# Substitutions in a nanobody designed against a Clostridiales VOC family protein

The starting design was a 116-residue nanobody modelled against a VOC family protein from a Clostridiales bacterium.

Target sequence: MIEVYLSFNGNAAEAAAFYQQVFDAPEPYIMRFSDMPREEQEQTPPGAEDLVMYANVKTYAGDIMMSDMMPGTSVTPNEGVWITFSHEDLGRLRKHFDALAKDGEVIMPLEQTFFSKLYGQVKDKFGFYWMIMSPE

Starting nanobody: EVQLVESGGGQVETGGSLRLSCQASGSIHGIIYMAWFRQRPGKEREFVATIFFFVPLETYGSSVKGRFTISRDNAKSTVYLQMNSLKPEDTAVYYCYAKKEYSDSWGQGTQVTVSS

Folding the sequences together gives this model.
């Protein structure tokens, strides 16, 4: 099994809520530095207390795991990696595509192609790239 | 279910060292972190050290920082606590702990006794 693990620059909790909405998932699991025992918080790097150490959005199509980068480091998503969501239900494809596109960038509109009943490409508001398609 | 088995406890003189081991078995996929806690006589269980599996981070309680080191051997599904410069106040039952998203597991504990 290949699983998705995404890194964020301090907004992984916002992203977890966003992907929960996109996929109608249950309440995400979220663990922050501030969720650790008292003494660990005292030893936490400045600015790290609200950072997400681990989060998981359990969608019907698989888990989206994520965490924040530590202070002083960063990540930049790029078009070298695409997350593909494939499903036979065209209504679900439309719903997820439109939700992923909110505050993002549509790269290829979700439309019928010669190889798929629906296919589209979107860069979401966090900069991650998605292909949304029907298997036929 | 995760099963945790501690070992390596015993009696040691002040200034001495011990290495505790915690071997995890069962449904160990998805453990987010493992930790050591201790319970000193007549006291509540208190935090000692944590090792995260998804982030390269280890943390320590203030009373053990600089003296104790948490580490892991993934091939053996084992976490260690190296305890150096031991003091009588380190005398306690040491418990291994594993955290998954919606569950946790505790070991049965191993006694560490530091004599004067």
């Amino acid at each position: 099994m290949i699983e998705v693990y995404l890194s964020f620059n301090g907004n992984a909790a916002e992203a977890a809520a966003f992907y929960q909405q996109v996929f109608d998932a249950p309440e995400p699991y979220i663990m922050r530095f501030s969720d650790m025992p008292r003494e660990e918080q005292e030893q936490t790097p400045p600015g790290a207390e609200d950072l997400v150490m681990y989060a998981n959005v359990k969608t019907y199509a698989g888990d989206i795991m994520m965490s924040d980068m530590m202070p002083g480091t960063s990540v930049t998503p790029n078009e070298g990696v695409w997350i593909t969501f494939s499903h036979e239900d065209l209504g679900r494809l439309r719903k997820h595509f439109d939700a992923l596109a909110k505050d993002g960038e549509v790269i290829m509109p979700l439309e019928q192609t010669f190889f798929s009943k629906l296919y589209g490409q979107v860069k979401d508001k966090f900069g991650f790239y998605w292909m949304i398609m029907s298997p036929e | 279910e995760v099963q945790l088995v501690e070992s390596g406890g015993g009696q040691v003189e002040t200034g001495g060292s011990l290495r505790l081991s915690c071997q995890a078995s069962g449904s160990i996929h998805g453990i987010i972190y493992m930790a050591w806690f201790r319970q000193r006589p007549g006291k509540e269980r208190e935090f000692v050290a944590t090792i995260f599996f998804f982030v390269p981070l280890e943390t320590y309680g203030s009373s053990v920082k600089g003296r104790f080191t948490i580490s892991r051997d993934n091939a053996k599904s084992t976490v260690y606590l190296q305890m150096n410069s031991l003091k009588p106040e380190d005398t306690a039952v040491y418990y291994c702990y594993a955290k998954k998203e919606y569950s946790d597991s505790w070991g049965q504990g191993t006694q560490v006794t530091v004599s004067s």

Numbering is sequential along each chain, with no antibody scheme. Every binding call comes from a predicted interface, so structures and outcomes alike were computed rather than measured.

The binder's I32, Y33, F52 and F54 lay across a strand surface formed by target Y5, Y29, M31, M53 and Y54. In CDR3, E101 hydrogen-bonded to target Y54 and N56 and paired with target K58. Binder F47, T50 and T59 met the target helix around E40. Each design was compared with the parent sequence, the best one up to that point.

## 1. Y33->A

Note re Y33->A: it improved predicted affinity for the target. The CDR1 tyrosine had rested on target M31, whereas alanine made no steady contact. Binder V55, L57 and T59 gained packing on target F33, M36 and Q43, respectively, although T50 lost M36. Removing the ring may have let CDR2 settle better. This became the parent sequence.

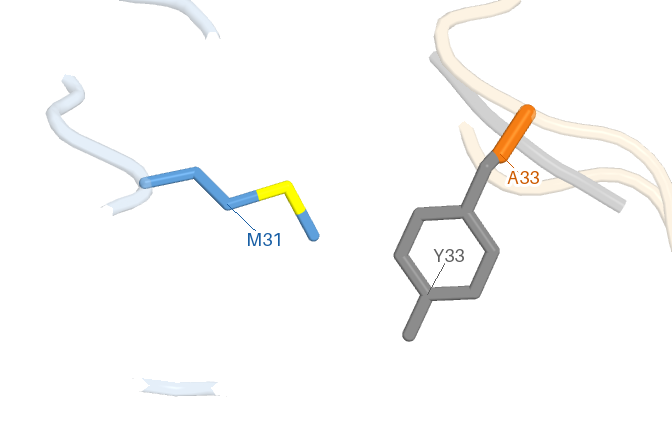
Y33->A beside target M31, with the old side chain gray, the new one orange and target residues blue. These views use one predicted model apiece and draw its polar contacts as dashes; the description keeps to bonds found in a majority of the models.

## 2. F52->L/L57->T/Y102->K

F52->L/L57->T/Y102->K likely made a far poorer binder than the parent sequence. Binder F52 had covered target M36 and M53, L57 had touched F33, M36 and T44, and Y102 had leaned on Y29. The variant had no reliable pose. Lost hydrophobic surface is a plausible cause, but no single substitution can be blamed.

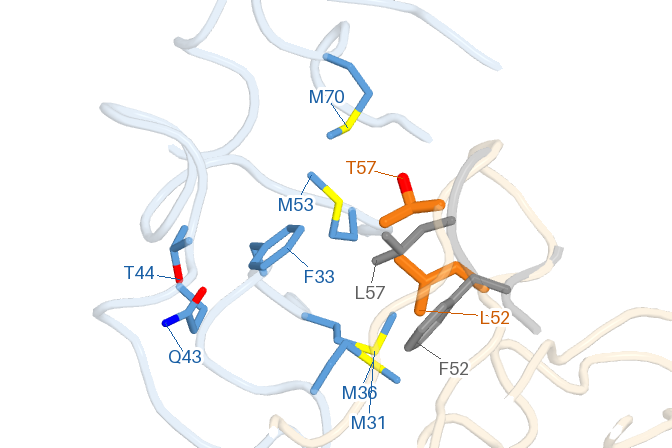
L57->T and F52->L near target F33, M36, T44 and M53.

## 3. L57->I

Under L57->I, predicted binding was essentially unaffected. Isoleucine kept this CDR2 position against target F33 and traded M36 and T44 for M70, suggesting that either aliphatic shape suits the patch. Leucine stayed.

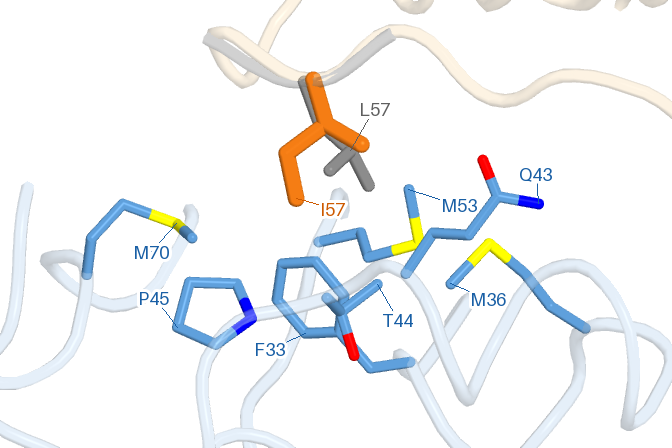
L57->I among target F33, M36, T44 and M70.

## 4. T50->F

The T50->F variant's predicted binding fell far below that of the parent sequence. The CDR2 threonine had hydrogen-bonded to target E40, and with phenylalanine the complex could not be placed confidently. The ring cannot make that bond and probably crowded the carboxylate.

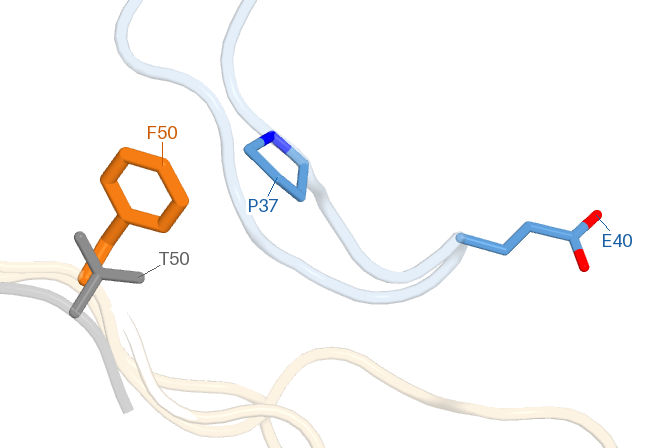
T50->F next to target P37 and E40.

## 5. I32->V/F52->N/F54->H

Note re I32->V/F52->N/F54->H: it sharply weakened predicted affinity. Binder I32 had sat on target Y29 and Y54, F52 on M36 and M53, and F54 on Y5 and Y54. No dependable pose emerged, perhaps because smaller or more polar side chains together covered this greasy surface poorly.

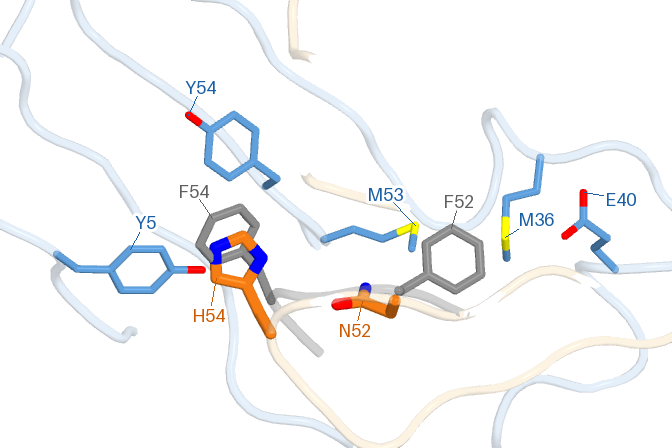
F54->H and F52->N, laid onto the parent sequence's pose, near target Y5, M36, M53 and Y54.

## 6. F54->L/Y102->F

F54->L/Y102->F likely gave a much poorer binder than the parent sequence. It removed the CDR2 ring lying against target Y5 and Y54, along with the hydroxyl of the CDR3 residue on target Y29. The pose became uncertain. Losing the ring was the larger chemical change, but it was not tested alone.

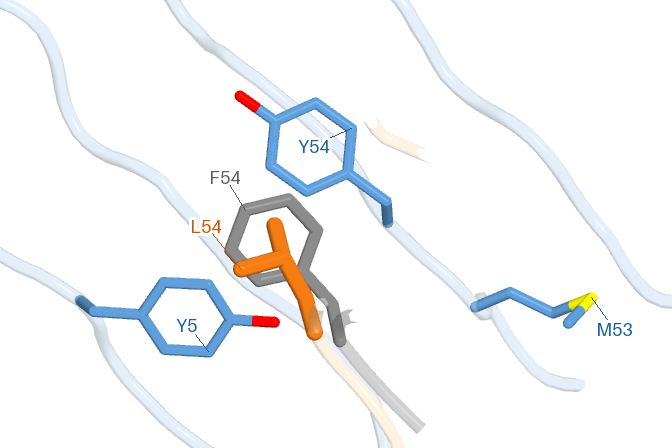
F54->L beside target Y5, M53 and Y54.

## 7. G30->R/T50->N

Under G30->R/T50->N, predicted binding was better. The CDR1 glycine had made no steady contact. Arginine formed salt bridges with target E3 and D63 and packed against D63 and M65, despite the like charge of target K58 nearby. Binder N50 preserved the hydrogen bond to target E40. The new charge pairing is an attractive explanation, though unproven. Both substitutions entered the parent sequence.

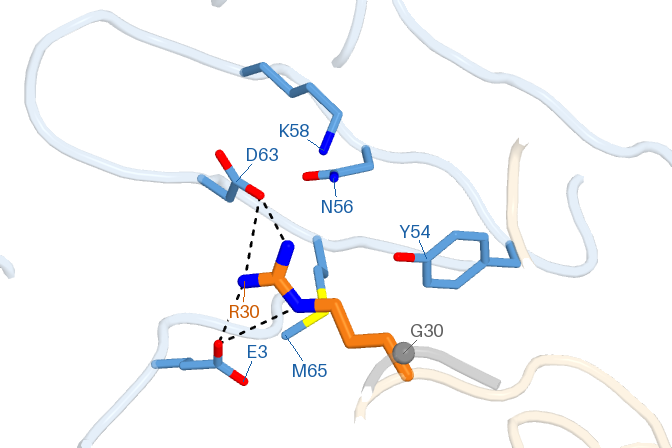
G30->R with target E3, K58, D63 and M65.

## 8. F54->Y

The F54->Y variant's predicted binding paralleled that of the parent sequence. Tyrosine met target Y5 and Y54 just as phenylalanine had, so the hydroxyl apparently added little. Phenylalanine was retained.

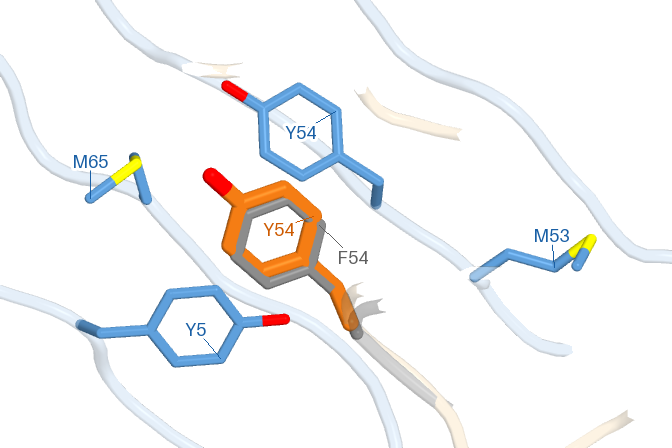
F54->Y near target Y5, M53, Y54 and M65.

## 9. V55->L

Note re V55->L: it weakened predicted affinity. Both side chains at this CDR2 position touched target F33 and M53, so the contacts do not explain the loss. Valine stayed.

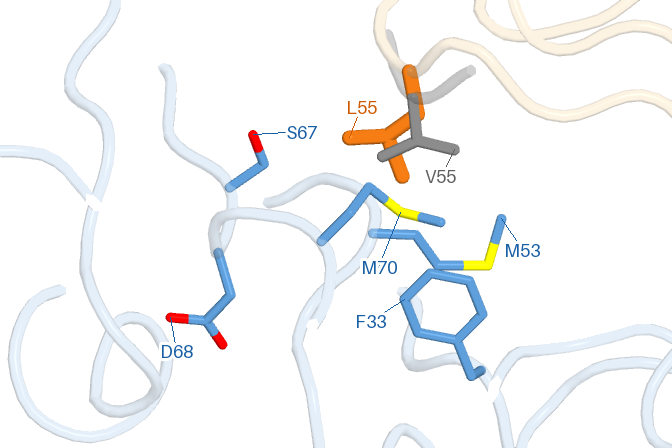
V55->L beside target F33 and M53.

## 10. A33->Y/F54->Y

A33->Y/F54->Y likely produced a poorer binder than the parent sequence. The restored binder Y33 reached target M31 and P37, while position 54 kept its partners. The framework gained packing on target P37 and R38, but binder F47 and N50 lost target E40, and V55 lost target F33. Since F54->Y alone was neutral, suspicion falls on position 33.

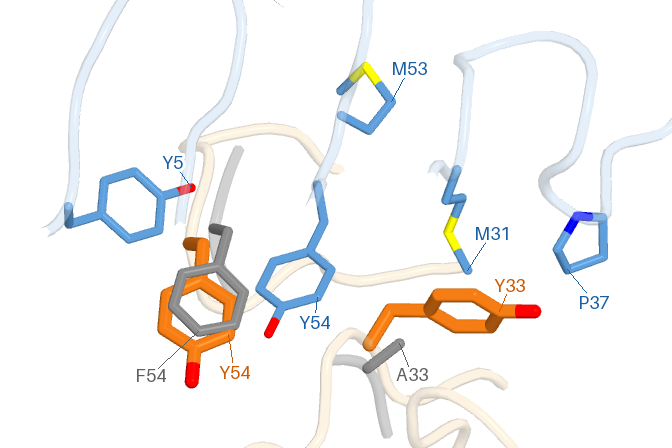
F54->Y and A33->Y near target Y5, M31, P37 and Y54.

## 11. R30->G/N50->T/F54->G

Under R30->G/N50->T/F54->G, predicted binding was worse. The salt bridges to target E3 and D63 vanished, and binder G54 only grazed target Y5 and S67. Threonine still bonded to target E40. Either the lost charge or the lost ring could account for the decline.

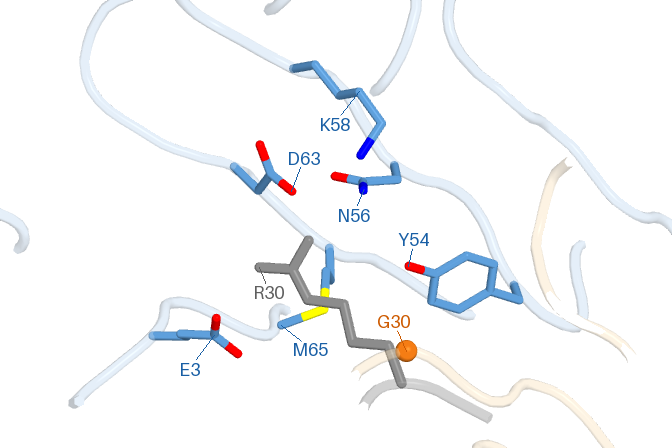
R30->G with target E3, K58, D63 and M65.

## 12. F52->R/F54->Y

The F52->R/F54->Y variant was predicted to underperform the parent sequence by a wide margin. Arginine gave up target M36, kept packing on M53, and hydrogen-bonded to the M53 backbone and to S67. Binder Y54 added target M65. The pose shifted: binder V55 left target F33 and M53 for Y5, and L57 left M36 for M70. In this background, the new bonds apparently did not repay the lost packing.

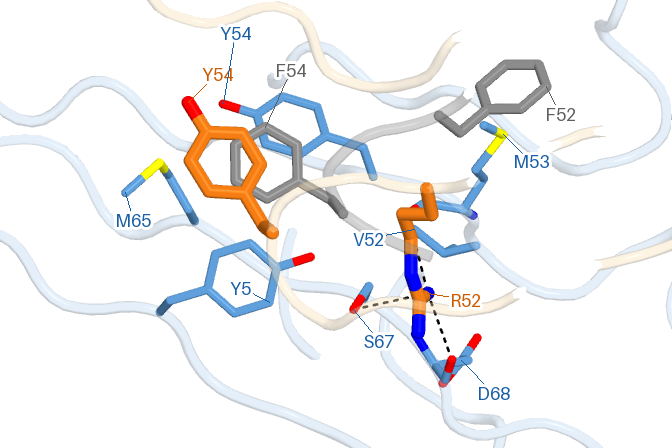
F52->R and F54->Y near target Y5, M53, Y54, M65 and S67.

## 13. A33->Y

Note re A33->Y: it greatly weakened predicted affinity. Tyrosine gained target M31 and M36, but binder V55 lost target F33 and L57 lost M36. This roughly mirrored design 1 and suggests that, with F52 present, the ring unsettled CDR2. The contacts do not show why design 10 suffered less.

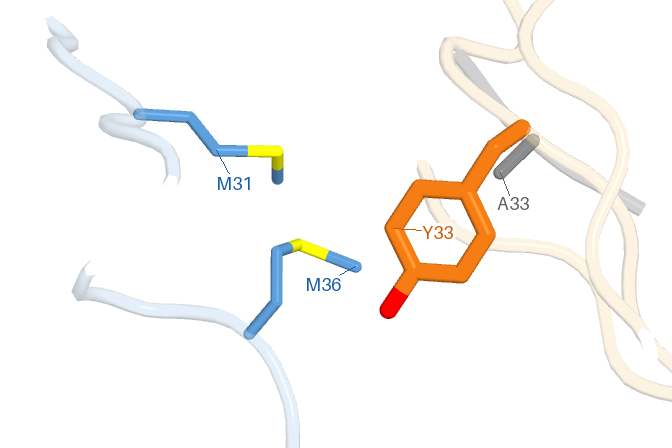
A33->Y against target M31 and M36.

## 14. A33->Y/F52->R/K100->V

A33->Y/F52->R/K100->V likely made a better binder than the parent sequence. In a shifted pose, binder Y33 packed on target M31, M36, E40 and M53 and hydrogen-bonded to E40. R52 held the side chain and backbone of target M53. V100 in CDR3 only brushed target Y29, where lysine had made no steady contact. Framework F37 gained target P37, E39 and E40, while binder V55 lost target F33 and M53, and R30 lost its packing on target D63.

Y33 and R52 had each featured in losing designs. Replacing F52 may have freed room for tyrosine to cover target M36 and M53, though V100 could also have contributed. All three entered the parent sequence.

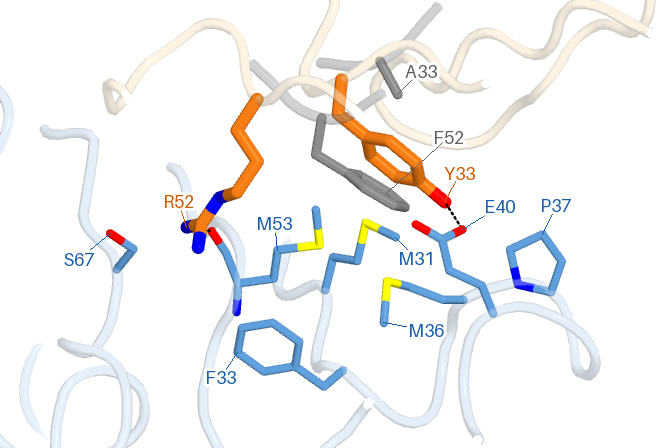
F52->R and A33->Y among target M31, M36, E40 and M53.

## 15. I31->F/F54->Y/V55->L

Under I31->F/F54->Y/V55->L, predicted binding was worse. CDR1 position 31 made no steady contact either way, position 54 stayed on target Y5, Y54 and M65, and position 55 stayed on target Y5. Binder R45 and W106 even gained packing on target E39 and P37. The contacts leave the loss unexplained, although V55->L had also hurt alone.

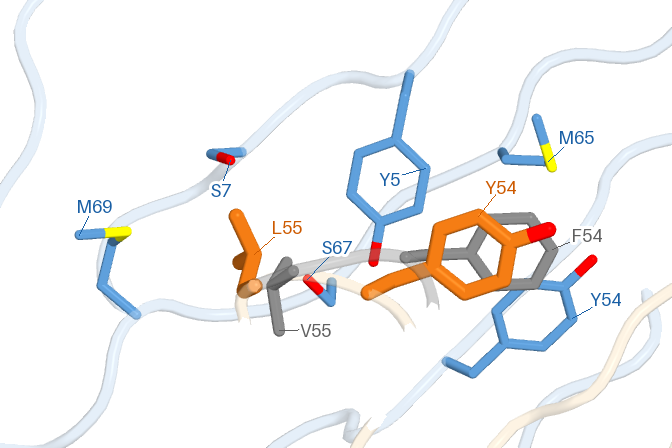
F54->Y and V55->L near target Y5, Y54 and M65.

## 16. N50->P/F54->Y/V100->I

The N50->P/F54->Y/V100->I variant's predicted binding trailed far behind the parent sequence. Proline touched target M36 and E40 without asparagine's hydrogen bond, and binder Y33 lost E40 as well. Binder Y54 exchanged its packing on target Y5 and Y54 for a backbone hydrogen bond to Y5, while I100 still only skimmed target Y29. Losing both bonds to E40 may have been the main cost.

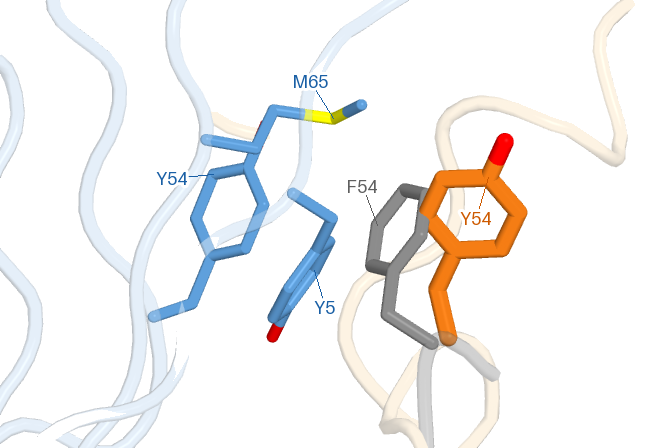
F54->Y with target Y5, Y54 and M65.

## What the predictions favor against this target

Design 14 was the best overall, differing from the start by G30->R/T50->N/F52->R/K100->V. It was predicted to bind far better than the starting design, with moderate confidence in the modelled interface.

Final nanobody: EVQLVESGGGQVETGGSLRLSCQASGSIHRIIYMAWFRQRPGKEREFVANIRFFVPLETYGSSVKGRFTISRDNAKSTVYLQMNSLKPEDTAVYYCYAKVEYSDSWGQGTQVTVSS

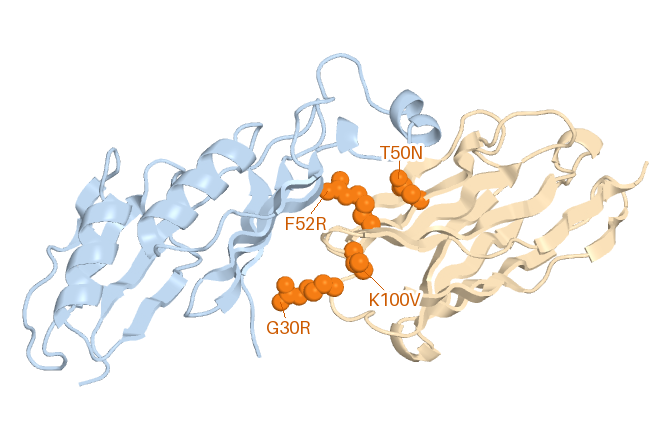
The final complex, with the target pale blue, the binder pale orange and side chains that differ from the start as orange spheres.

The predictions favor hydrophobic cover for the target's strands: binder I32 on target Y29, M31 and Y54, an aromatic at binder 54 on target Y5 and Y54, and binder Y102 on target Y29. Valine suited binder 55, and leucine or isoleucine suited 57.

Around that core, they favor a small hydrogen-bond donor at binder 50 for target E40 and arginine at 30 for target E3 and D63. Binder E101, never varied, supplied polar contacts to target Y54, N56 and K58, and framework F37, R45 and F47 held the helix.

Binder positions 33 and 52 are best chosen together: alanine with phenylalanine, or tyrosine with arginine, the latter tested only alongside V100. The predictions argue against mixing those pairs, against phenylalanine at 50 and against leucine at 55. On the weaker evidence of combined substitutions, they also disfavor proline at 50 and giving up the phenylalanine or tyrosine ring at 54.